# Side-chain edits in a minibinder against a Salmonella regulatory protein

The target was the probable csgAB operon transcriptional regulatory protein of Salmonella typhimurium.

Target sequence: MFNEVHSSHGHTLLLITKPSLQATALLQHLKQSLAITGKLHNIQRSLEDISAGCIVLMDMMEADKKLIHYWQDNLSRKNNNIKTLLLNTPDDYPYREIENWPHINGVFYATEDQEHVVSGLQGILRGECYFSQKLASYLITHSGNYRYNSTESALLTHREKEILNKLRIGASNNEIARSLFISENTVKTHLYNLFKKIAVKNRTQAVSWANDNLRR

Starting binder sequence: SGLSPGEDEELQKIENAAFEKEFKRLVREKIYKVKDPRGRKILRRILIMFSNQPQYTKEFRDFLRRSLAENEAQEQ

The two are predicted to dock like this:
Amino acid sequence: MFNEVHSSHGHTLLLITKPSLQATALLQHLKQSLAITGKLHNIQRSLEDISAGCIVLMDMMEADKKLIHYWQDNLSRKNNNIKTLLLNTPDDYPYREIENWPHINGVFYATEDQEHVVSGLQGILRGECYFSQKLASYLITHSGNYRYNSTESALLTHREKEILNKLRIGASNNEIARSLFISENTVKTHLYNLFKKIAVKNRTQAVSWANDNLRR
Amino acid sequence: SGLSPGEDEELQKIENAAFEKEFKRLVREKIYKVKDPRGRKILRRILIMFSNQPQYTKEFRDFLRRSLAENEAQEQ
């Protein structure tokens, strides 16, 4: 007679990948080894809600550039103590692109075996992260220079995104005002608050931020 | 196998010692430069992670803990 595996409070595992027997087997092994709940989510399907305290495993082998952009945007809108980890990451995946993942807490490379994944996740459950020495050094070196904030992106209103997209195509404040049926002074107020919100100093930086953080 | 567990462990110790030296220099250089909330959160998590790993020397782990405490005091 065996007892059912019982999860600890406040944690669940979300494996985002292509559904398969192999993915199901991996999820079941992780759930059993870590004594937590978990579910598999099809990487091709949208996901509206993610549980508080969720540990997200993103399968990079199954993610093309379009899917990466989608999931980065989706996860940036979640602020429920979510932790993002990359799974099956190519060895040459650039460190700068790892930085773009919201709530990034760890990276498992494609060369790591299952026992290293289990061990790394045990560390995550203890409140640690999972970064190599080299990646950790990179992240510290560059953390002060990169202004992307997933929380700030998730808080952008529809109107703020419209304004940023107009800036990307070179629209003047007057042109933005006319296109949105508001006064130029209202546009200036929106821009001031927007620049503070995304932590940029000028229009050029705002356009650069939008190109890195908005899909269009 | 080609390498014994003792040989692998010794090579890892050499790599860790080199990392400790370089990473301490990096932390000293960067601890006051990271201002944004996201960057500070990442910094703290990395310092906590390495400070809890017993394969690193006590001196290194204590350095990271002092650096973390100093960084937190600046927020107040």

All structures and outcomes were obtained by computation, and none was measured by experiment.

## Candidate 1

With Asp36 to Glu, Phe50 to Tyr and Glu75 to Asp in the binder, predicted engagement of the target was probably worse than for the starting design, which remained the reference.

In helix 2, Phe50 had rested against target Gln133 and Ala136. Tyrosine kept that packing and added hydrogen bonds to the backbone of target Phe131, Ser132 and Gln133. Glu36, in a binder loop, formed a salt bridge with target Arg147, while position 75 in helix 3 stayed unengaged. The pose shifted, however, and binder Ile42 left target Leu139. No single edit could be blamed.

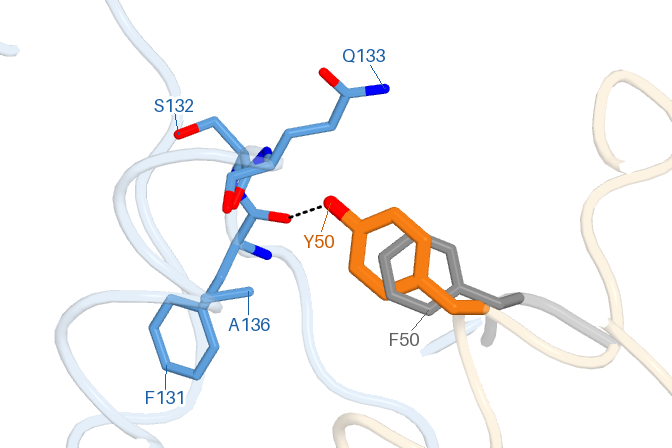
Phe50 to Tyr, with the old side chain gray, the new one orange, and target Phe131, Ser132, Gln133 and Ala136 blue. The close-ups each come from a single predicted structure, whose polar contacts are dashed; the description keeps to bonds found in a majority of the models.

## Candidate 2

For Asp36 to Val with Arg45 to Trp, the predicted direction of binding was downward, and neither edit was kept.

Arg45, in helix 2, had packed against and hydrogen-bonded to target Asn105, whereas tryptophan found no lasting partner. The binder adopted a different pose, with Val36 against target Met61. The rigid indole may have been too bulky for the original arrangement.

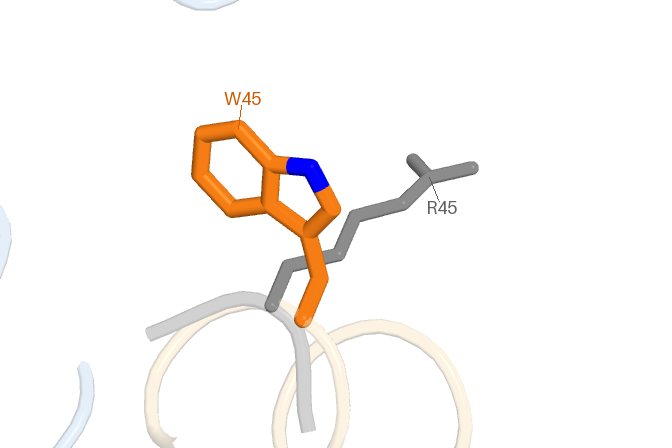
Arg45 to Trp, with the old binder laid onto the new pose and no target residue near enough to draw.

## Candidate 3

Given Arg45 to Gly, Ile48 to Arg and Met49 to Tyr, binding was expected to improve, and this candidate became the reference.

All three edits lay in helix 2. Gly45 gave up target Asn105 but formed a backbone-to-backbone hydrogen bond with target Cys129, suggesting that removing the side chain let the main chains approach. Where Ile48 had made no steady contact, Arg48 lay against target Gly127 and Glu128 and bonded to the former's backbone. Position 49 moved from target Cys129 to Glu128 and Tyr130. The credit belonged to the edits jointly.

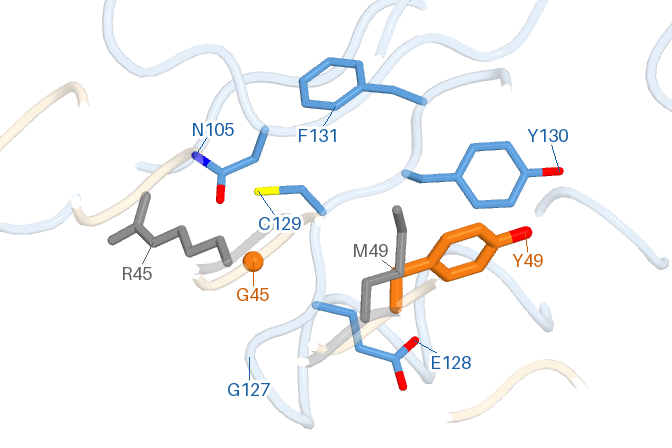
Arg45 to Gly and Met49 to Tyr, with target Asn105 and Gly127 through Phe131.

## Candidate 4

Asp36 to Ser and Gly45 to Ser were expected to leave the complex about as stable as before, so the reference stood.

Ser45 preserved the main-chain bond to target Cys129 and added a hydrogen bond to target Asn105. Ser36 settled against target Tyr146, while binder Tyr49 lost target Tyr130. There appeared to be room for a small side chain at position 45.

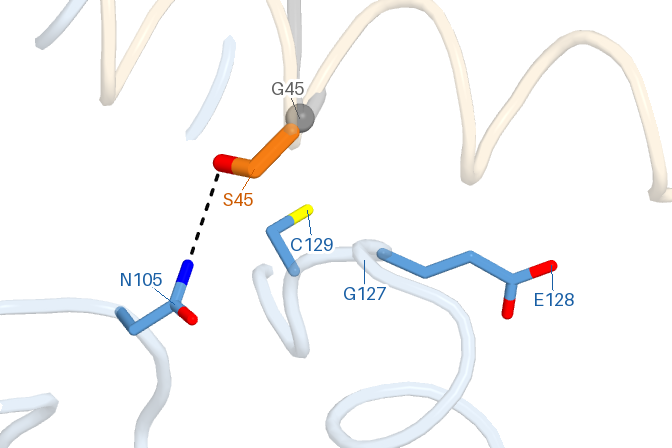
Gly45 to Ser, with target Asn105, Gly127, Glu128 and Cys129.

## Candidate 5

Once Phe23 to Leu and Asp36 to Glu were introduced, the binder was modelled as an essentially unchanged partner. Neither edit was retained.

In helix 1, Phe23 had covered target Ala136, Ser137 and Ile140, but the smaller leucine only grazed Ile140. Glu36 reached target Tyr146 and the backbone of Arg147, though it sat near the like charge of target Glu152. Either gains offset losses or the ring contributed little.

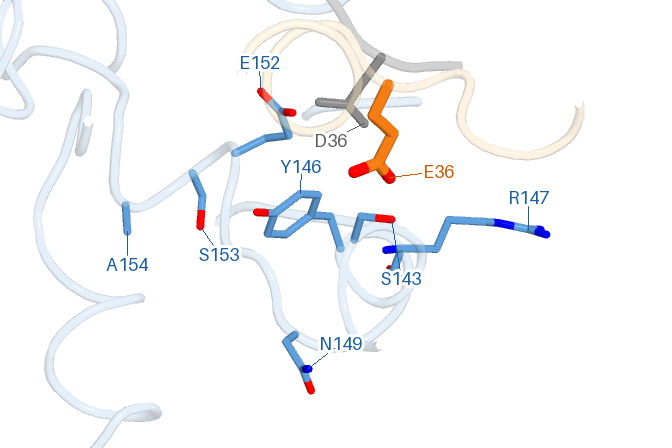
Asp36 to Glu, with target residues including Tyr146, Arg147 and Glu152.

## Candidate 6

With Asp36 to Tyr and Arg48 to His in place, the target was predicted to be engaged less well than by the reference, and both edits were dropped.

His48 still touched target Glu128 but exchanged the backbone bond to target Gly127 for one to Arg126. Tyr36 lay against target Arg147, Asn211 and Asp212, where aspartate had made only glancing contacts. These changes did not clearly explain the decline.

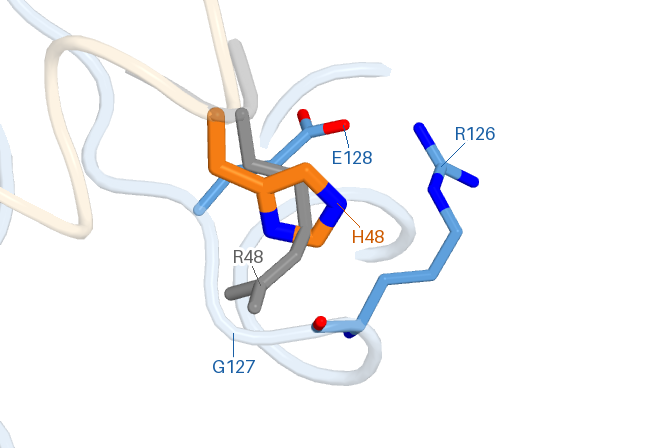
Arg48 to His, with target Arg126, Gly127 and Glu128.

## Candidate 7

For Asn16 to Gln with Asp36 to Met, predicted binding moved in neither direction, and the reference held.

Lengthening the amide at position 16 in helix 1 cost a hydrogen bond to target Gln133. Met36 met target Trp209, and binder Pro37 and Arg38 also found new packing. The lost bond was perhaps minor, or was compensated by these additions.

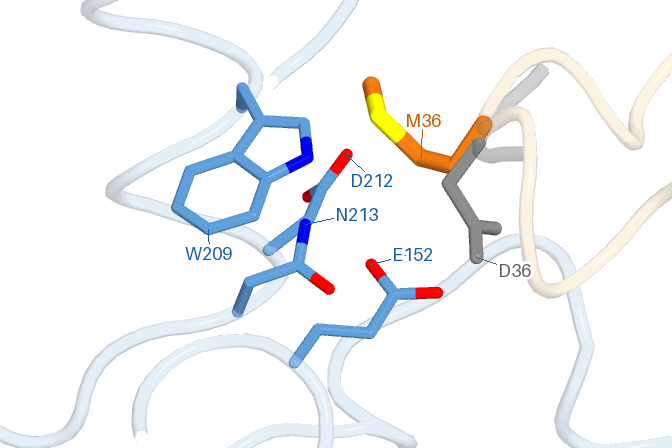
Asp36 to Met, with the old binder laid onto the new pose beside target Glu152, Trp209, Asp212 and Asn213.

## Candidate 8

Given Glu15 to Thr, Asp36 to His and Arg48 to Gln, expected binding was about the same, and the edits were set aside.

Position 15 in helix 1 merely brushed target Gln133 in either form. His36 hydrogen-bonded to target Tyr148 and the backbone of Ala154. Gln48, like histidine before it, switched to the backbone of target Arg126, so that switch alone was unlikely to explain candidate 6.

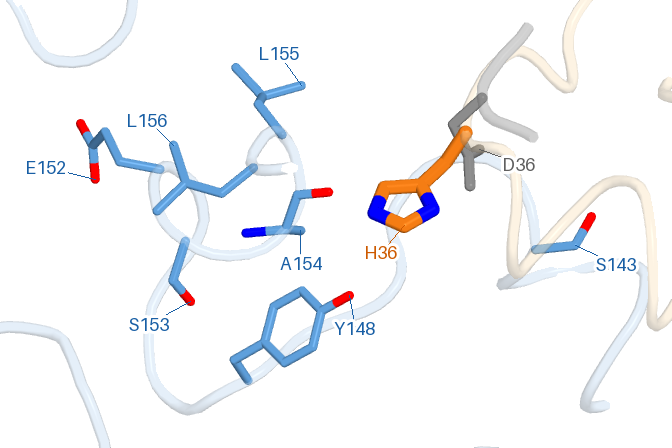
Asp36 to His, with target residues including Tyr148 and Ala154.

## Candidate 9

Pro5 to Ser and Asp36 to Ser were expected to make little difference to the complex, and were not carried forward.

Position 5, early in helix 1, had no steady partner before or after. Ser36 again rested on target Tyr146. The varied partners of position 36 across candidates suggested that this binder loop had no well-defined docking site.

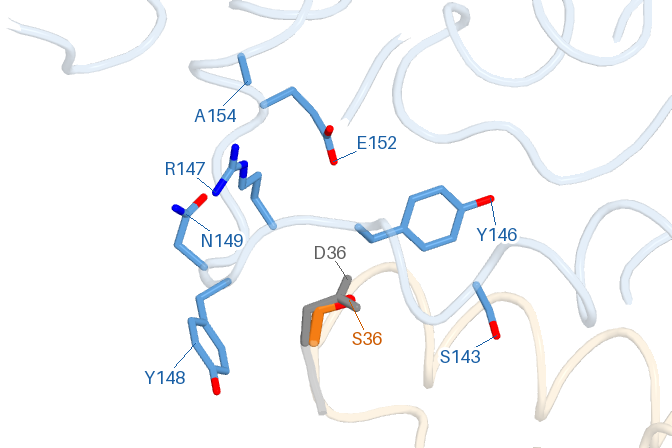
Asp36 to Ser, with target residues including Ser143, Tyr146 and Asn149.

## Candidate 10

With Lys41 to Arg and Thr57 to Ser built in, the binder was predicted to be neither a tighter nor a looser partner. The reference stayed.

Lys41, in helix 2, had scarcely reached target Asn81, whereas arginine hydrogen-bonded to target Asn105. Loop position 57 remained unengaged. Binder Asp36 and Arg38 gained hydrogen bonds, but its Phe23 and Arg48 lost some packing, possibly cancelling any benefit.

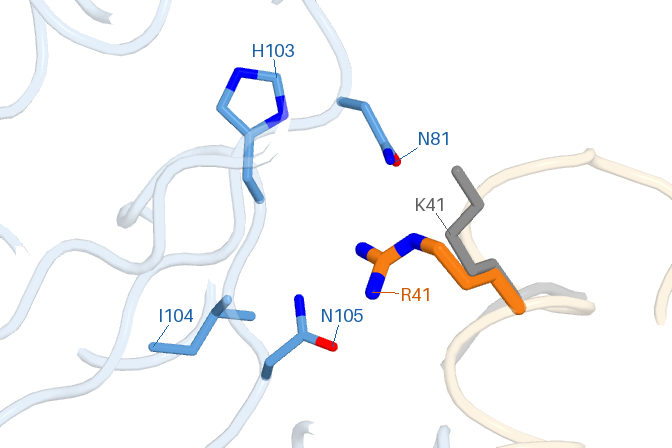
Lys41 to Arg, with target Asn81, His103, Ile104 and Asn105.

## Candidate 11

With Lys41 to Arg and Glu75 to Asp in place, modelled engagement of the target was slightly better, and both edits entered the reference.

This time Arg41 bonded to the backbone of target Ile104, a natural partner for its guanidinium donors. The pose shifted, bringing binder Leu26 onto target Ile140 and binder Ile42 onto target Leu139, and this hydrophobic packing may have helped. Asp75 made no lasting contact, so its role in the difference from candidate 10 was unexplained.

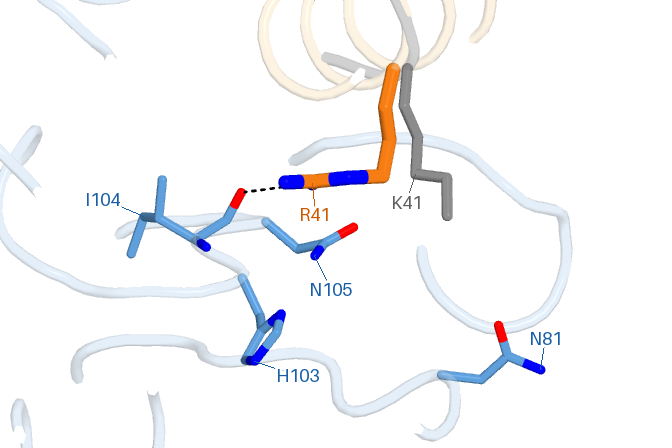
Lys41 to Arg, beside target Asn81 and His103 through Asn105.

## Candidate 12

For Asp36 to Met with Arg38 to Lys, computed binding stayed roughly level, and the reference was kept.

Arg38, in helix 2, had bonded to the backbone of target Glu99 and Trp101. In a shifted pose, lysine bonded to target Asn80 instead. Met36 traded a backbone bond with target Gly144 for packing against target Tyr148 and Ala154. The arginine's bonds thus seemed replaceable, at least with another long cation present.

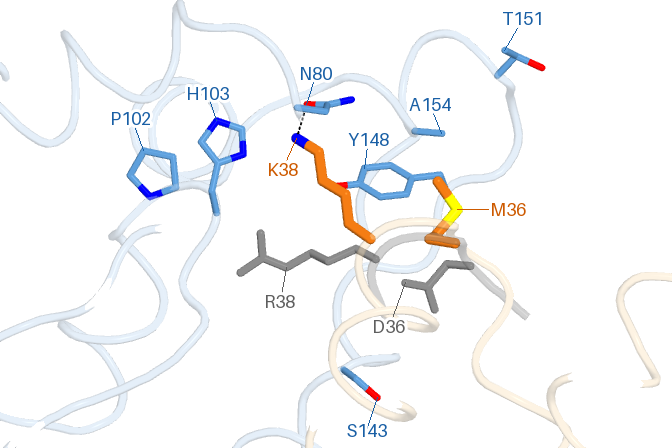
Arg38 to Lys and Asp36 to Met, with target residues including Asn80, Tyr148 and Ala154.

## Candidate 13

Given Arg38 to Asn and Gly45 to Thr, binding was expected to be greatly diminished, and the candidate was discarded.

The shorter Asn38 bonded to the backbone of target His103 in place of Glu99 and Trp101. Thr45 lost the main-chain bond to target Cys129, the pose shifted, and binder Arg48 lost its bond to target Gly127 and its packing on Glu128. Since serine had been tolerated, threonine's branching methyl group plausibly obstructed close approach, although the two edits were not separated.

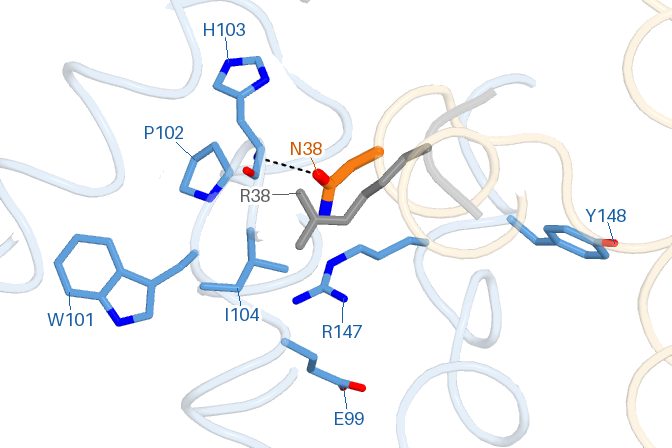
Arg38 to Asn, with target residues including Glu99, Trp101 and His103.

## Candidate 14

Lys30 to Phe, Arg41 to Ser and Arg48 to Lys were expected to leave the strength of the complex much as it was. None was adopted.

In helix 1, Phe30 kept lysine's packing on target Ile140 and Thr141 without its hydrogen bond. Lys48 likewise kept only the packing on target Gly127 and Glu128, and Ser41 lost contact. A new salt bridge between binder Arg38 and target Glu152 may have compensated.

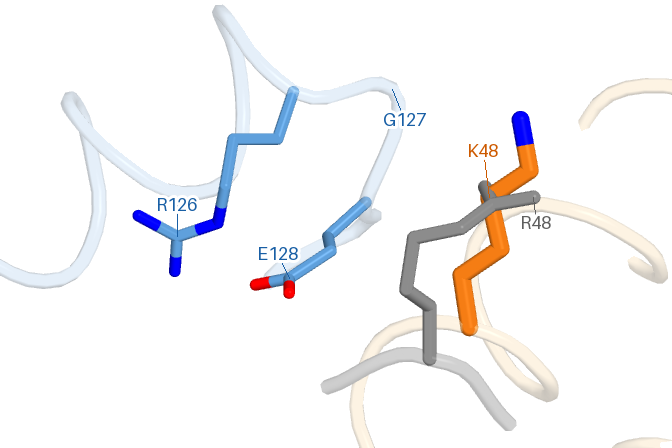
Arg48 to Lys, with target Arg126, Gly127 and Glu128.

## Candidate 15

Once Phe23 to Leu and Phe50 to Tyr were introduced, the binder was predicted to be a slightly tighter partner, and it became the reference.

Tyr50 stayed against target Gln133 and left Ala136, while its hydroxyl bonded to the backbone of target Phe131 and Gln133. Leu23 only skimmed target Ile140, on which phenylalanine had packed, making tyrosine the likelier contributor. Yet tyrosine had accompanied a probable decline in candidate 1, so any benefit seemed to depend on the surrounding sequence.

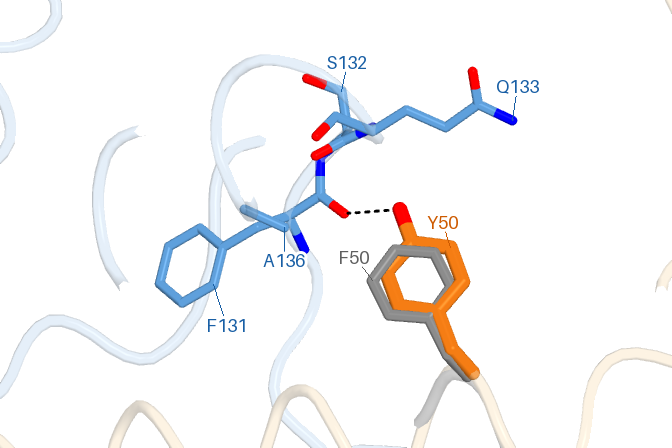
Phe50 to Tyr, with target Phe131, Ser132, Gln133 and Ala136.

## Candidate 16

With Leu23 to Met and Tyr49 to Arg in place, the target was predicted to be engaged about as well as by the reference, which stood.

Met23 restored packing on target Ala136 and Ile140. Arg49 lay against target Glu128 and Tyr130 as tyrosine had, suggesting that this surface accepted a long side chain with or without a ring.

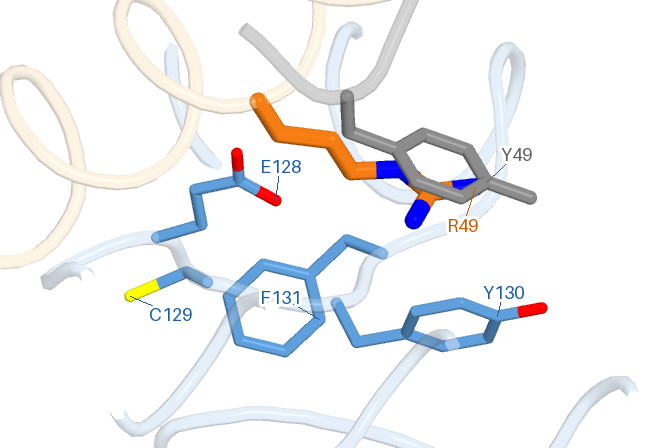
Tyr49 to Arg, with target Glu128, Cys129, Tyr130 and Phe131.

## Candidate 17

For Phe19 to Thr, Arg38 to Tyr and Gly45 to Phe, predicted binding fell steeply, and the edits were rejected.

The binder could not be placed reliably, so its new contacts were unknown. Previously, Phe19 in helix 1 had rested on target Gln133, while Arg38 and Gly45 had bonded to the target backbone. Crowding at position 45 would fit the tryptophan and threonine results, but all three edits could have contributed.

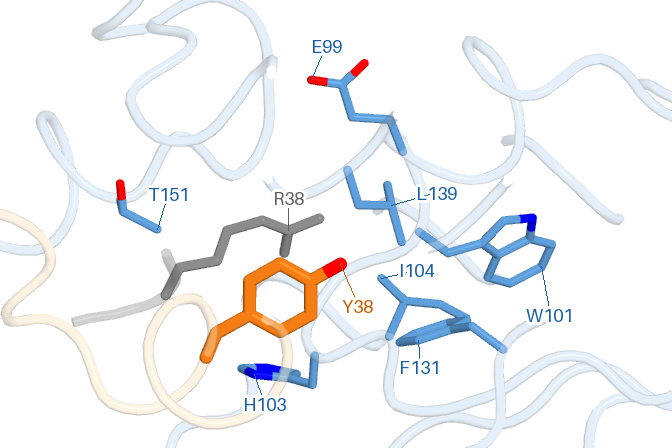
Arg38 to Tyr, with target residues including Glu99, Trp101 and His103.

## Candidate 18

Given Arg41 to Ser and Leu43 to Phe, expected binding was essentially unaltered, and neither edit was kept.

Ser41 gave up arginine's contacts with target His103 and Ile104, while Phe43 in helix 2 covered target Ile140 as leucine had. Binder Lys35 and Asp36 gained contacts with target Thr151. As in candidate 14, Arg41 appeared dispensable.

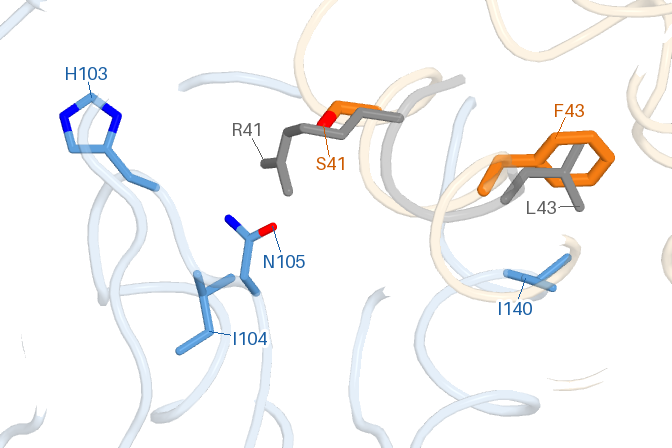
Arg41 to Ser and Leu43 to Phe, with target His103, Ile104, Asn105 and Ile140.

## What the target wants from a binder

The best design was candidate 15, predicted to bind far better than the start. It carried Phe23 to Leu, Lys41 to Arg, Arg45 to Gly, Ile48 to Arg, Met49 to Tyr, Phe50 to Tyr and Glu75 to Asp.

Final binder sequence: SGLSPGEDEELQKIENAAFEKELKRLVREKIYKVKDPRGRRILRGILRYYSNQPQYTKEFRDFLRRSLAENEAQDQ

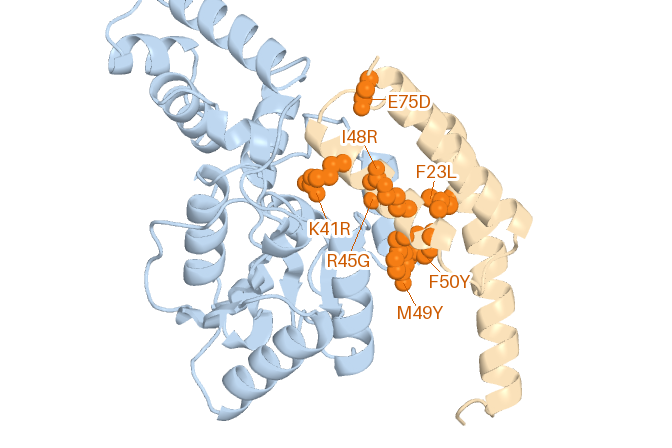
The final complex, with the target pale blue, the binder pale orange and side chains that differ from the start as orange spheres.

The predictions favored a binder whose helix 2 lay close along the target backbone from Gly127 to Gln133. That meant glycine or serine at position 45, opposite target Cys129, and long side chains with polar ends nearby: arginine, lysine or glutamine at 48, and tyrosine or arginine at 49. In that setting, tyrosine at 50 offered further backbone bonds.

Hydrophobic binder residues Ile42, Leu43 and Ile46 covered the patch formed by target Phe131, Ala136, Leu139 and Ile140. Helix 1 supported them, with Asn16 and Phe19 at target Gln133, and Leu26 and Lys30 at target Thr141. A long cation suited binder position 38, whereas positions 23, 36 and 41 tolerated variety.

The predictions argued chiefly against branched or bulky residues at position 45, and possibly against losing the charge at 38, although these edits never came alone. Extra contacts from the binder loop around position 36 were easily gained but gave no consistent rise in predicted binding.